Target, the chemotaxis protein CheW from an unclassified Planctomycetota bacterium: MSSDNSTTTPAVEKLAGKYLTFRIGEEEYGLEILKVREIIGLMDITPVPRTPVSIRGVINLRGRIIPVLNLRVKFEMSAIEDTDETCIIVVETSSDGVANQMGILVDTVSEVLDIVVDELEPTPSFGEGVDSDFILGIAKCKGSVKILLNTERILDTDGLRTLNEAS

Starting design, a 71-residue minibinder: SDEEDEYEEYVMEFVKRMSPEQLEELVEQARNFLEQVSEDVKNPIMKYIRLWVKNVIKAYEKLKEEEEEEQ

A model of the two together, with the target as the first chain:
């Protein structure tokens, strides 16, 4: 049996690279490090009315309004209280061809990992709770599975579904 | 619409609870946001924030008009 069939797709090879890993609940996730601008501790978040429940609110980062997405809520996980380990990962997106910054609220940040092709796996089918559009791929490294997220997709699709239901 | 009116009222109450200094900073940030995030933005999250920002500025301008009338 050849192992090359499971790892030879061109799309998987493009996923190799550096990722910032973090935890939400029992799961580990990764974001492409090139999309990460900075990691900050929890700060005052101003709620914004009539936003999807996954939008925690906005922060003032050196004079800029930056929306903060709560991934626990977006992934339909139980809400938890913020802790000393709660972080906001500030990422840059290129929506509309213009760079915008958004924050992602996570339970804790782990480390930067260099993920190589041998550690990458094809994306399995997921249930309705985790849309495959959010996932770049799966990595097995350091004894655990890391779900590699599509930053652009995570920040793009949630509002349309929730807006329609909020009306 | 009734939904739009409720939203504007909520934002006005939020703005009224802020100190003058906090409100001035927020409004400056709000204007900067509108310069960076166009009306044609496709990202739904940015659309929500843009709407809120516009209403913050609108509420601020109404409060400034009321203050001028009291003088």
């Amino acid at each position: 049996m050849s192992s090359d069939n499971s790892t030879t797709t061109p799309a998987v090879e493009k996923l190799a690279g550096k990722y910032l890993t973090f935890r939400i609940g029992e799961e580990e996730y990764g974001l492409e490090i090139l999309k990460v601008r900075e990691i900050i501790g929890l700060m005052d978040i101003t709620p914004v009315p009539r936003t999807p429940v996954s939008i925690r609110g906005v922060i003032n980062l050196r004079g800029r309004i930056i929306p903060v997405l709560n991934l626990r809520v977006k992934f339909e996980m139980s809400a938890i209280e913020d802790t000393d380990e709660t972080c906001i990962i500030v990422v840059e997106t290129s929506s509309d061809g213009v760079a915008n910054q958004m924050g992602i609220l996570v339970d804790t940040v782990s480390e930067v990992l260099d993920i190589v092709v041998d550690e990458l796996e094809p994306t399995p089918s997921f249930g309705e709770g985790v849309d495959s559009d959010f996932i770049l791929g799966i990595a097995k490294c350091k004894g655990s599975v890391k779900i590699l997220l599509n930053t652009e997709r995570i920040l793009d699709t949630d509002g349309l579904r929730t807006l329609n239901e909020a009306s | 619409s009734d939904e739009e009116d409720e939203y504007e009222e909520y934002v006005m109450e939020f703005v009224k609870r802020m100190s003058p200094e906090q409100l001035e900073e927020l409004v400056e940030q709000a204007r900067n946001f509108l310069e960076q995030v166009s009306e044609d933005v496709k990202n739904p999250i940015m659309k929500y924030i843009r709407l809120w920002v516009k209403n913050v500025i609108k509420a601020y301008e109404k409060l400034k008009e009321e203050e001028e009338e009291e003088q």

The binder's three helices face a site that includes the target's loop from Thr46 to Pro52 and a largely nonpolar patch around Val58, Ile65, Pro67 and Met102. All structures and binding effects described here are computational predictions, not measurements.

The first step is E3Y/Q29A/W52F. In helix 1, Glu3 grazes the target's Arg50; in helix 2, Gln29 lies against Asn60, Gly63 and Ile65; in helix 3, Trp52 covers Thr46, Val48, Pro49 and Val58. The set is predicted to strengthen binding and becomes the running best. Tyr3 rests on Arg50 with a backbone hydrogen bond, while Ala29 gives up Asn60 and Phe52 gives up Val58. The smaller side chains may fit more easily, but the credit cannot be divided.

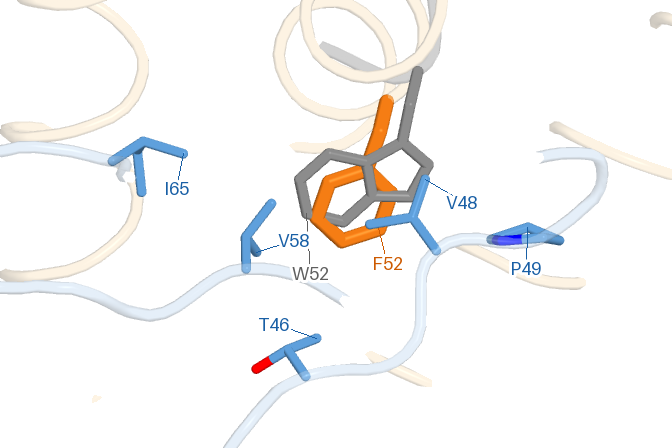
W52F near the target's Thr46, Val48, Pro49 and Val58, with the old side chain gray, the new one orange and target residues blue. Here and below, any dashes link polar atoms that lie close in one sampled model; the text follows the consensus of the predictions, so the two can differ.

Y10E replaces a helix 1 ring that leans on the target's Pro49. The predicted effect is positive, and Glu10 is kept. It still touches Pro49 and adds a salt bridge to the target's Arg50, which probably outweighs the loss of Tyr3's hydrogen bond.

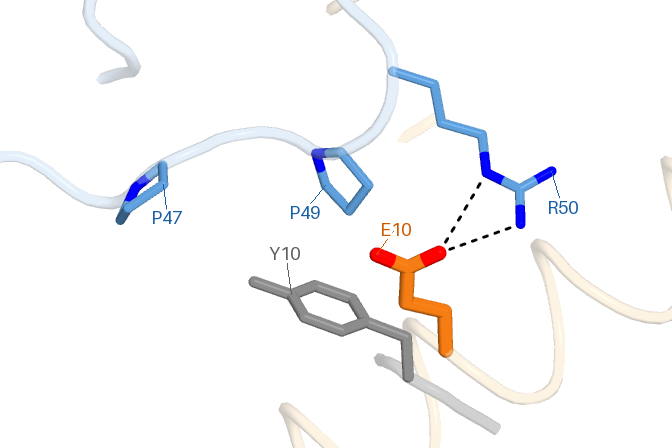
Y10E beside the target's Pro49 and Arg50.

F52L removes the ring lying across the target's Thr46, Val48 and Pro49. The variant is a far poorer predicted binder. Leu52 reaches only Val48, and the binder's Phe33 and Ile49 also lose contacts. A broad aromatic face seems necessary to span this loop.

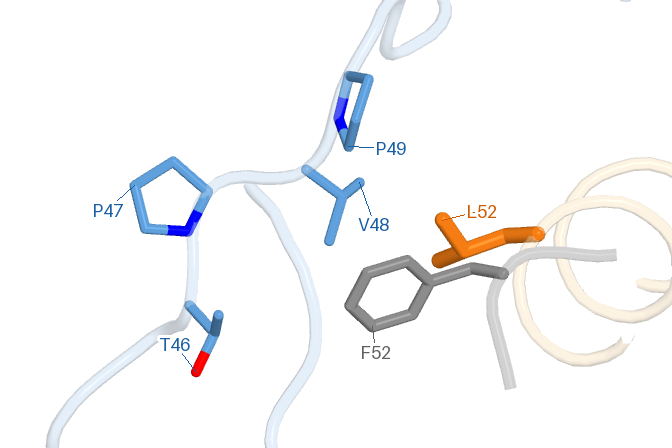
F52L against the target's loop from Thr46 to Pro49.

E10I/F33Y/M46V changes the new salt bridge, the helix 2 ring on the target's Ile65, and a helix 3 methionine on Pro67, Asn100 and Met102. It comes out behind in the prediction. Ile10 touches Arg50 but cannot pair with its charge, Tyr33 stays on Ile65, and Val46 only grazes Asn100 and Met102. Lost charge and lost reach are both plausible causes.

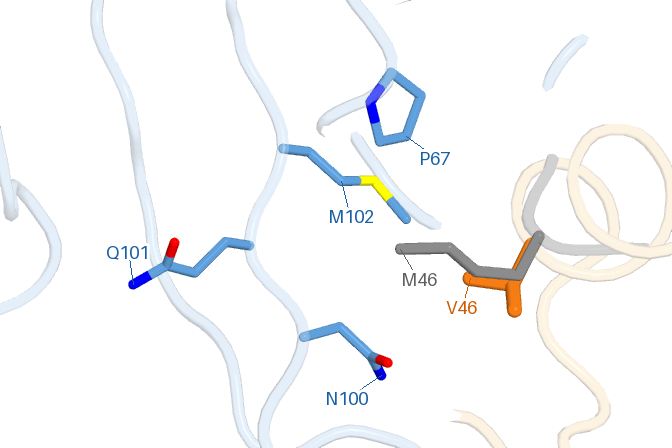
M46V near the target's Pro67, Asn100 and Met102.

Next is Y3L/A29V/N43G. Tyr3 rests on the target's Arg50, Ala29 on Gly63 and Ile65, and the loop residue Asn43 now brushes Ser95, Met102 and Leu155. These replacements are predicted to weaken binding greatly, and no reliable pose emerges. Branched valine might crowd position 29, or glycine loosen the loop, but there are no contacts to check.

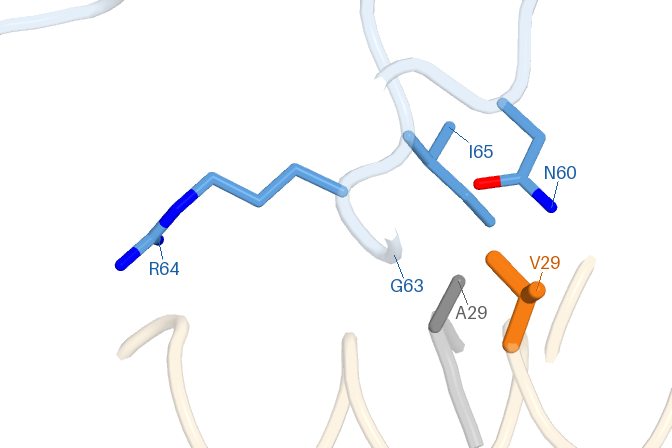
A29V with the target's Asn60, Gly63 and Ile65.

E10I/I45M/M46Q again alters the partner of the target's Arg50, along with two helix 3 residues. Ile45 nestles among the target's Ile55, Pro67, Leu69, Met102, Thr157 and Leu160, and Met46 lies on Pro67, Asn100 and Met102. The predicted effect is negative. Ile10 touches only Pro49, Met45 retains Ile55, Pro67 and Met102, and Gln46 trades packing for a hydrogen bond to Asn100. Both Ile10 variants fall behind, consistent with a useful salt bridge.

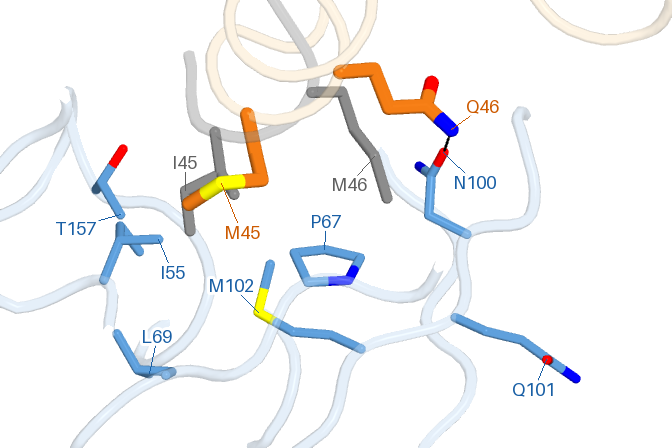
I45M/M46Q among the target's Ile55, Pro67, Asn100 and Met102.

In M12L/E28R/K42S, only the loop residue Lys42 has a steady target contact, with Asp96. Predicted binding is essentially unchanged, so the running best stands. Leu12 and Arg28 make no lasting contact, and Ser42's hydrogen bonds to the target's Ser95 and Asp96 may merely substitute for the lysine's interaction.

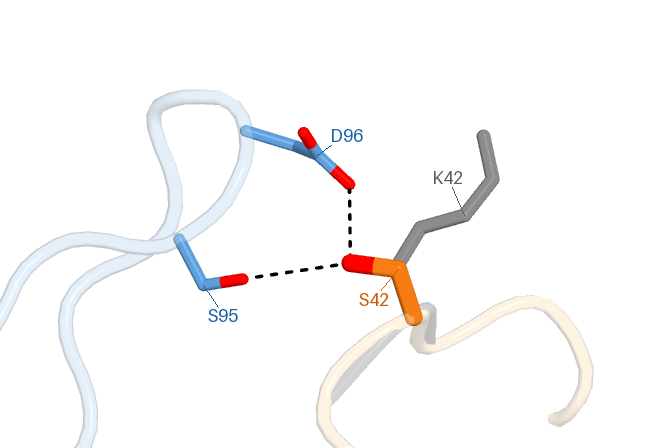
K42S beside the target's Ser95 and Asp96.

E6D/E25D/I45T shortens Glu6, which pairs with the target's Arg50, and Glu25, which has a backbone hydrogen bond with Asn60, and puts a polar group in Ile45's pocket. The prediction hardly moves, and the set is dropped. Asp6 barely reaches Arg50, Asp25 keeps the bond, and Thr45 holds Ile55, Pro67 and Met102. Neither Glu6's salt bridge nor full coverage of the pocket appears essential.

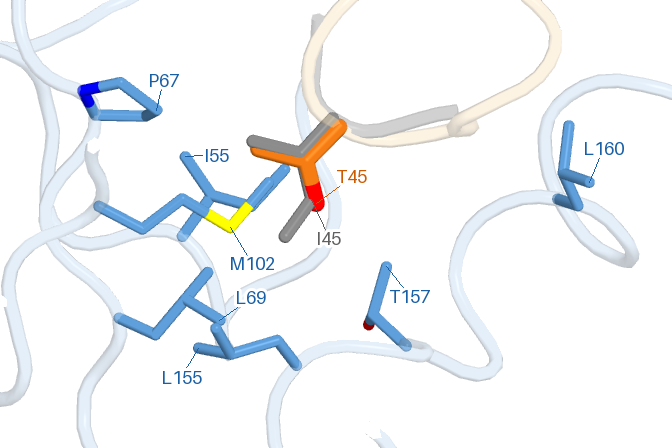
I45T among the target's Ile55, Pro67, Met102 and Leu160.

F14Q/E25D/I45L revisits the Asn60 contact and the pocket, and replaces Phe14, a helix 1 ring on the target's Thr46. It is predicted to boost binding and becomes the running best. Gln14 hydrogen-bonds to the backbone of the target's Pro47, Asp25 keeps its bond, and Leu45 contacts Ile55, Pro67 and Leu160. The binder's Gln22 gains a hydrogen bond to the target's Asp44, while Glu6 loses its salt bridge. The new polar contacts may account for the gain.

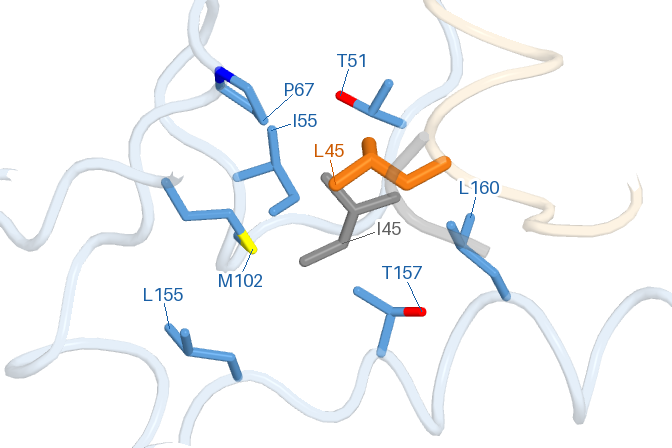
I45L among the target's Ile55, Pro67 and Leu160.

A30F/K42E/L45I alters Ala30 and Lys42, which graze the target's Ile65 and Asp96 respectively, and Leu45 in the pocket. This combination is predicted to diminish binding. Phe30 reaches the target's Val58 and Ile65, Glu42 has no steady partner, and Ile45 loses Pro67. The added bulk may shift the helices, or the acid may be repelled by Asp96.

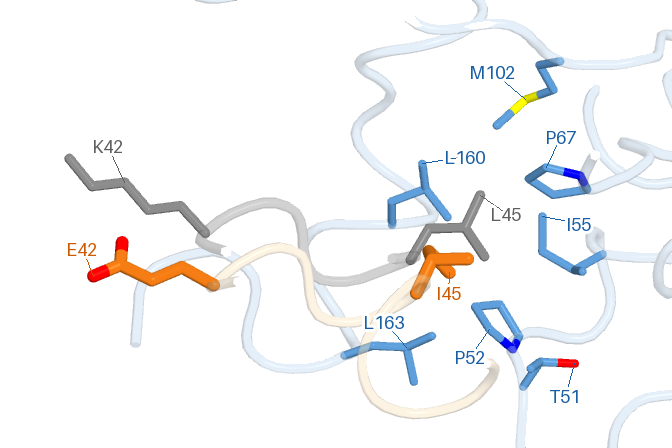
L45I/K42E with the target's Ile55, Pro67 and Leu160.

V53S changes a helix 3 residue with no steady target contact. The predicted effect is neutral, and valine stays. Ser53 only skims the target's Ile65, suggesting a peripheral position.

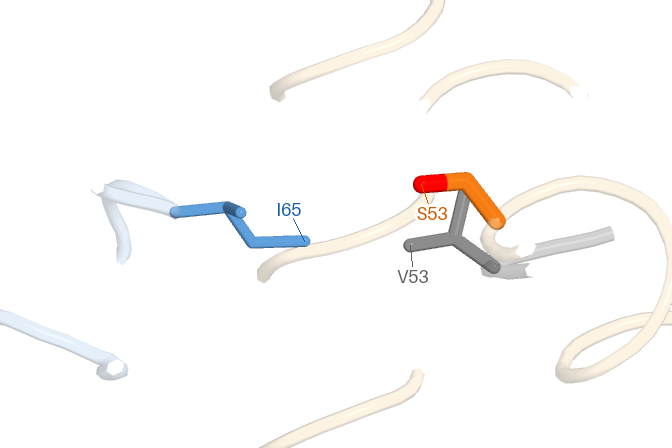
V53S near the target's Ile65.

D25E lengthens the residue bonded to the target's Asn60. Predicted binding stays level, and Asp25 remains. Glu25 makes the same backbone hydrogen bond, so length seems unimportant, and this position probably contributed little to the earlier gain.

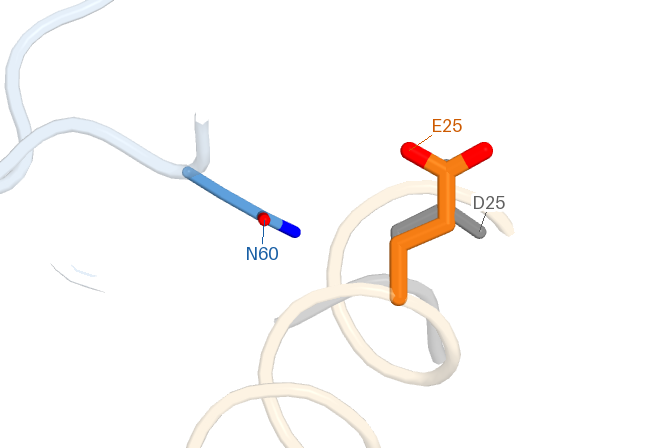
D25E beside the target's Asn60.

Y7F/F33Y/L45V involves Tyr7 on the target's Pro49 and Arg50, Phe33 on Ile65, and Leu45 on Ile55, Pro67 and Leu160. The result is a poorer predicted binder. Both rings keep their partners, but Val45 touches only Pro67, and Gln22 loses its bond to the target's Asp44. Reduced pocket contact may contribute, although the similarly small threonine was tolerated in another combination.

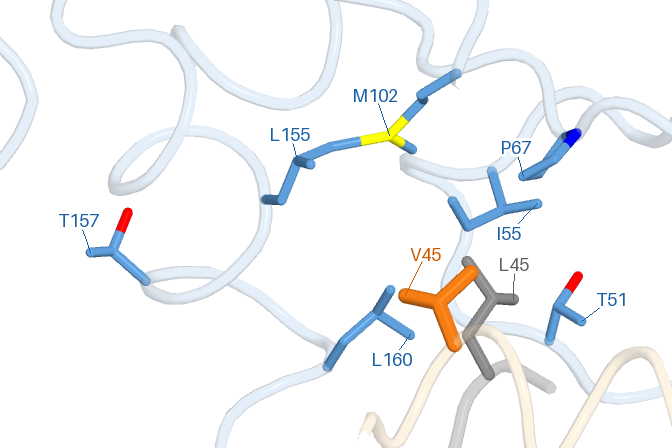
L45V among the target's Ile55, Pro67 and Leu160.

Q22K/P44E/L45I changes Gln22, bonded to the target's Asp44, Pro44, which brushes the target's Leu160 and Asn164, and Leu45 again. The prediction shows no real difference, and the running best holds. Lys22 forms a salt bridge with Asp44 and a hydrogen bond to the target's Thr46, Glu44 makes no steady contact, and Ile45 meets Ile55, Pro67, Leu69 and Met102. The contacts do not explain why these additions bring no gain.

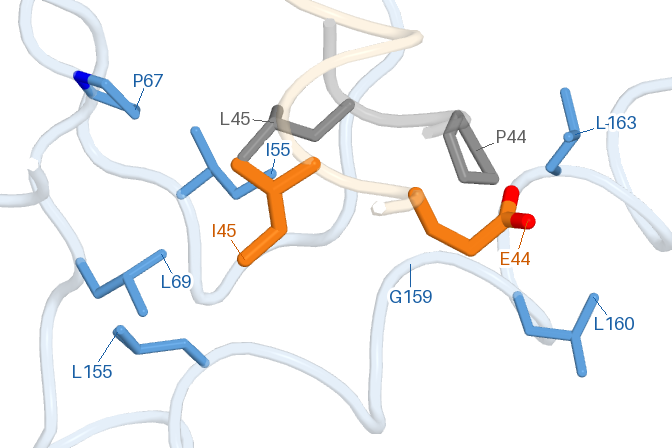
L45I/P44E with the target's Ile55, Pro67, Leu69 and Leu160.

In E6D/A29Q/F33S, Glu6 starts out barely reaching the target's Arg50, Ala29 sits on Gly63 and Ile65, and Phe33 on Ile65. The variant comes out far behind in the prediction. Asp6 remains marginal, Gln29 regains Asn60 as Asp25 loses its bond there, and Ser33 still touches Ile65. Glutamine may displace its neighbor, and serine offers much less nonpolar surface than a ring.

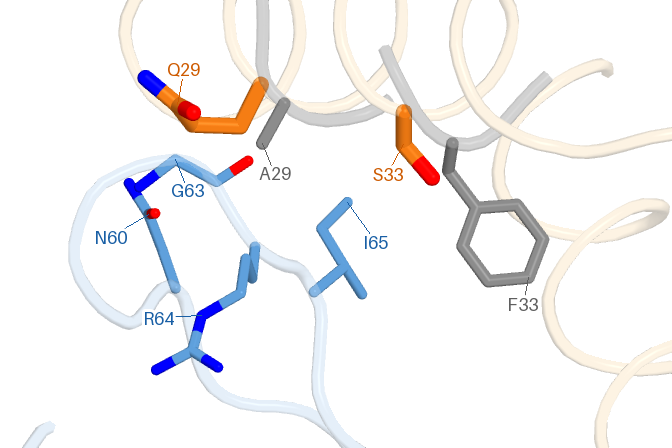
A29Q/F33S facing the target's Asn60, Gly63 and Ile65.

V11L/P44V/L45V replaces Val11, which skims the target's Pro49, Pro44 near Leu160 and Asn164, and the pocket's Leu45. The predicted effect is strongly negative, and the binder cannot be placed with confidence. Val45 is again part of a losing set, but removing the proline at the start of helix 3 or enlarging residue 11 could also be responsible.

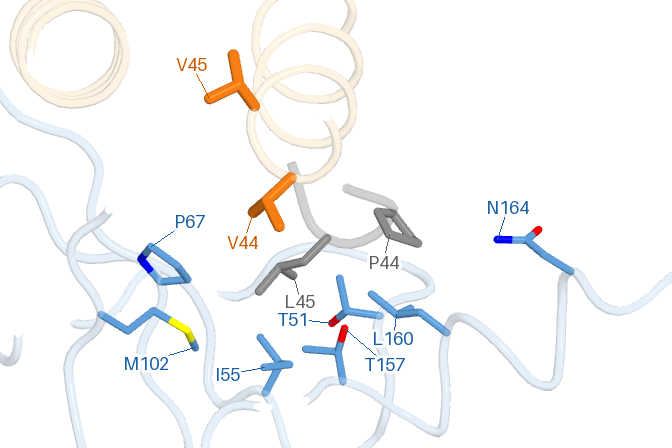
L45V/P44V laid onto the earlier design's pose, near the target's Ile55, Pro67, Leu160 and Asn164.

Q14F/D25E/Q36E changes Gln14, bonded to the backbone of the target's Pro47, Asp25 at Asn60, and Gln36, which has no steady partner. It is predicted to weaken binding. Phe14 returns to the target's Thr46, Glu25 keeps its bond, and Glu36 stays unengaged. Since D25E alone is neutral, the lost Gln14 hydrogen bond is the likeliest cause, though the added charge at 36 is not excluded.

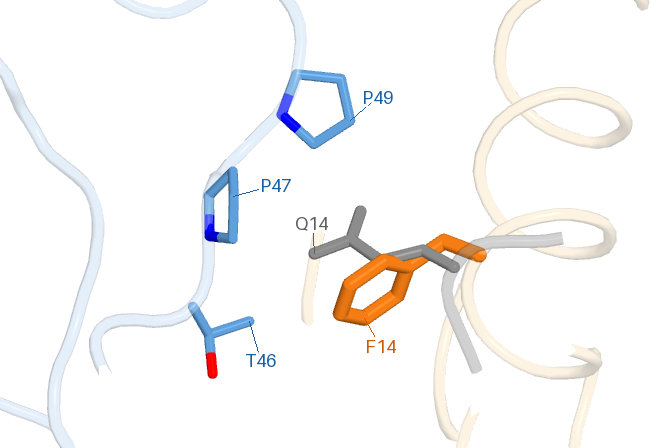
Q14F beside the target's Thr46, Pro47 and Pro49.

The best design overall carries E3Y/Y10E/F14Q/E25D/Q29A/I45L/W52F. It has a confidently modelled interface and is a far better predicted binder than the start.

Final design: SDYEDEYEEEVMEQVKRMSPEQLEDLVEAARNFLEQVSEDVKNPLMKYIRLFVKNVIKAYEKLKEEEEEEQ

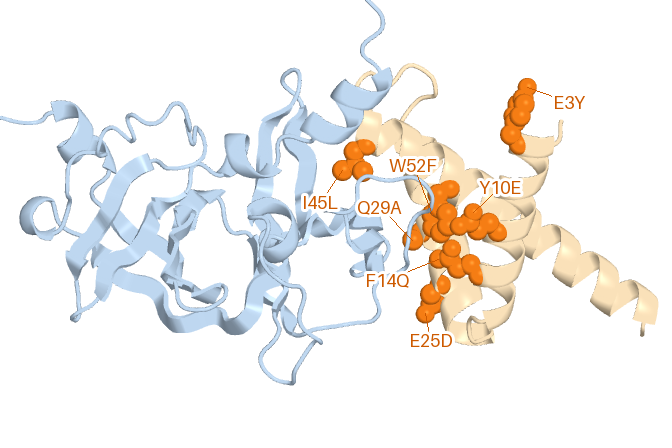
The final complex, with the target pale blue, the binder pale orange and the side chains that differ from the start as orange spheres.

Against this target, the predictions most clearly favor an aromatic ring at binder position 52, across the target's Thr46, Val48 and Pro49, and glutamate at 10 to pair with Arg50. Binder Tyr7 and Tyr48 also rest on this loop. With less direct evidence, they favor glutamine at 14 for the target's Pro47 backbone, and alanine at 29 and phenylalanine at 33 over Ile65. Binder Leu45, Met46 and Ile49 supply nonpolar contact around the target's Pro67. A hydrogen-bond donor at 22 suits the target's Asp44, and either acid serves at 25.

The predictions disfavor leucine at 52 and, with evidence only from combined replacements, isoleucine at 10, larger residues at 29, serine at 33 and valine at 45. Extra polar contacts at the edge of the site do not reliably improve predicted binding.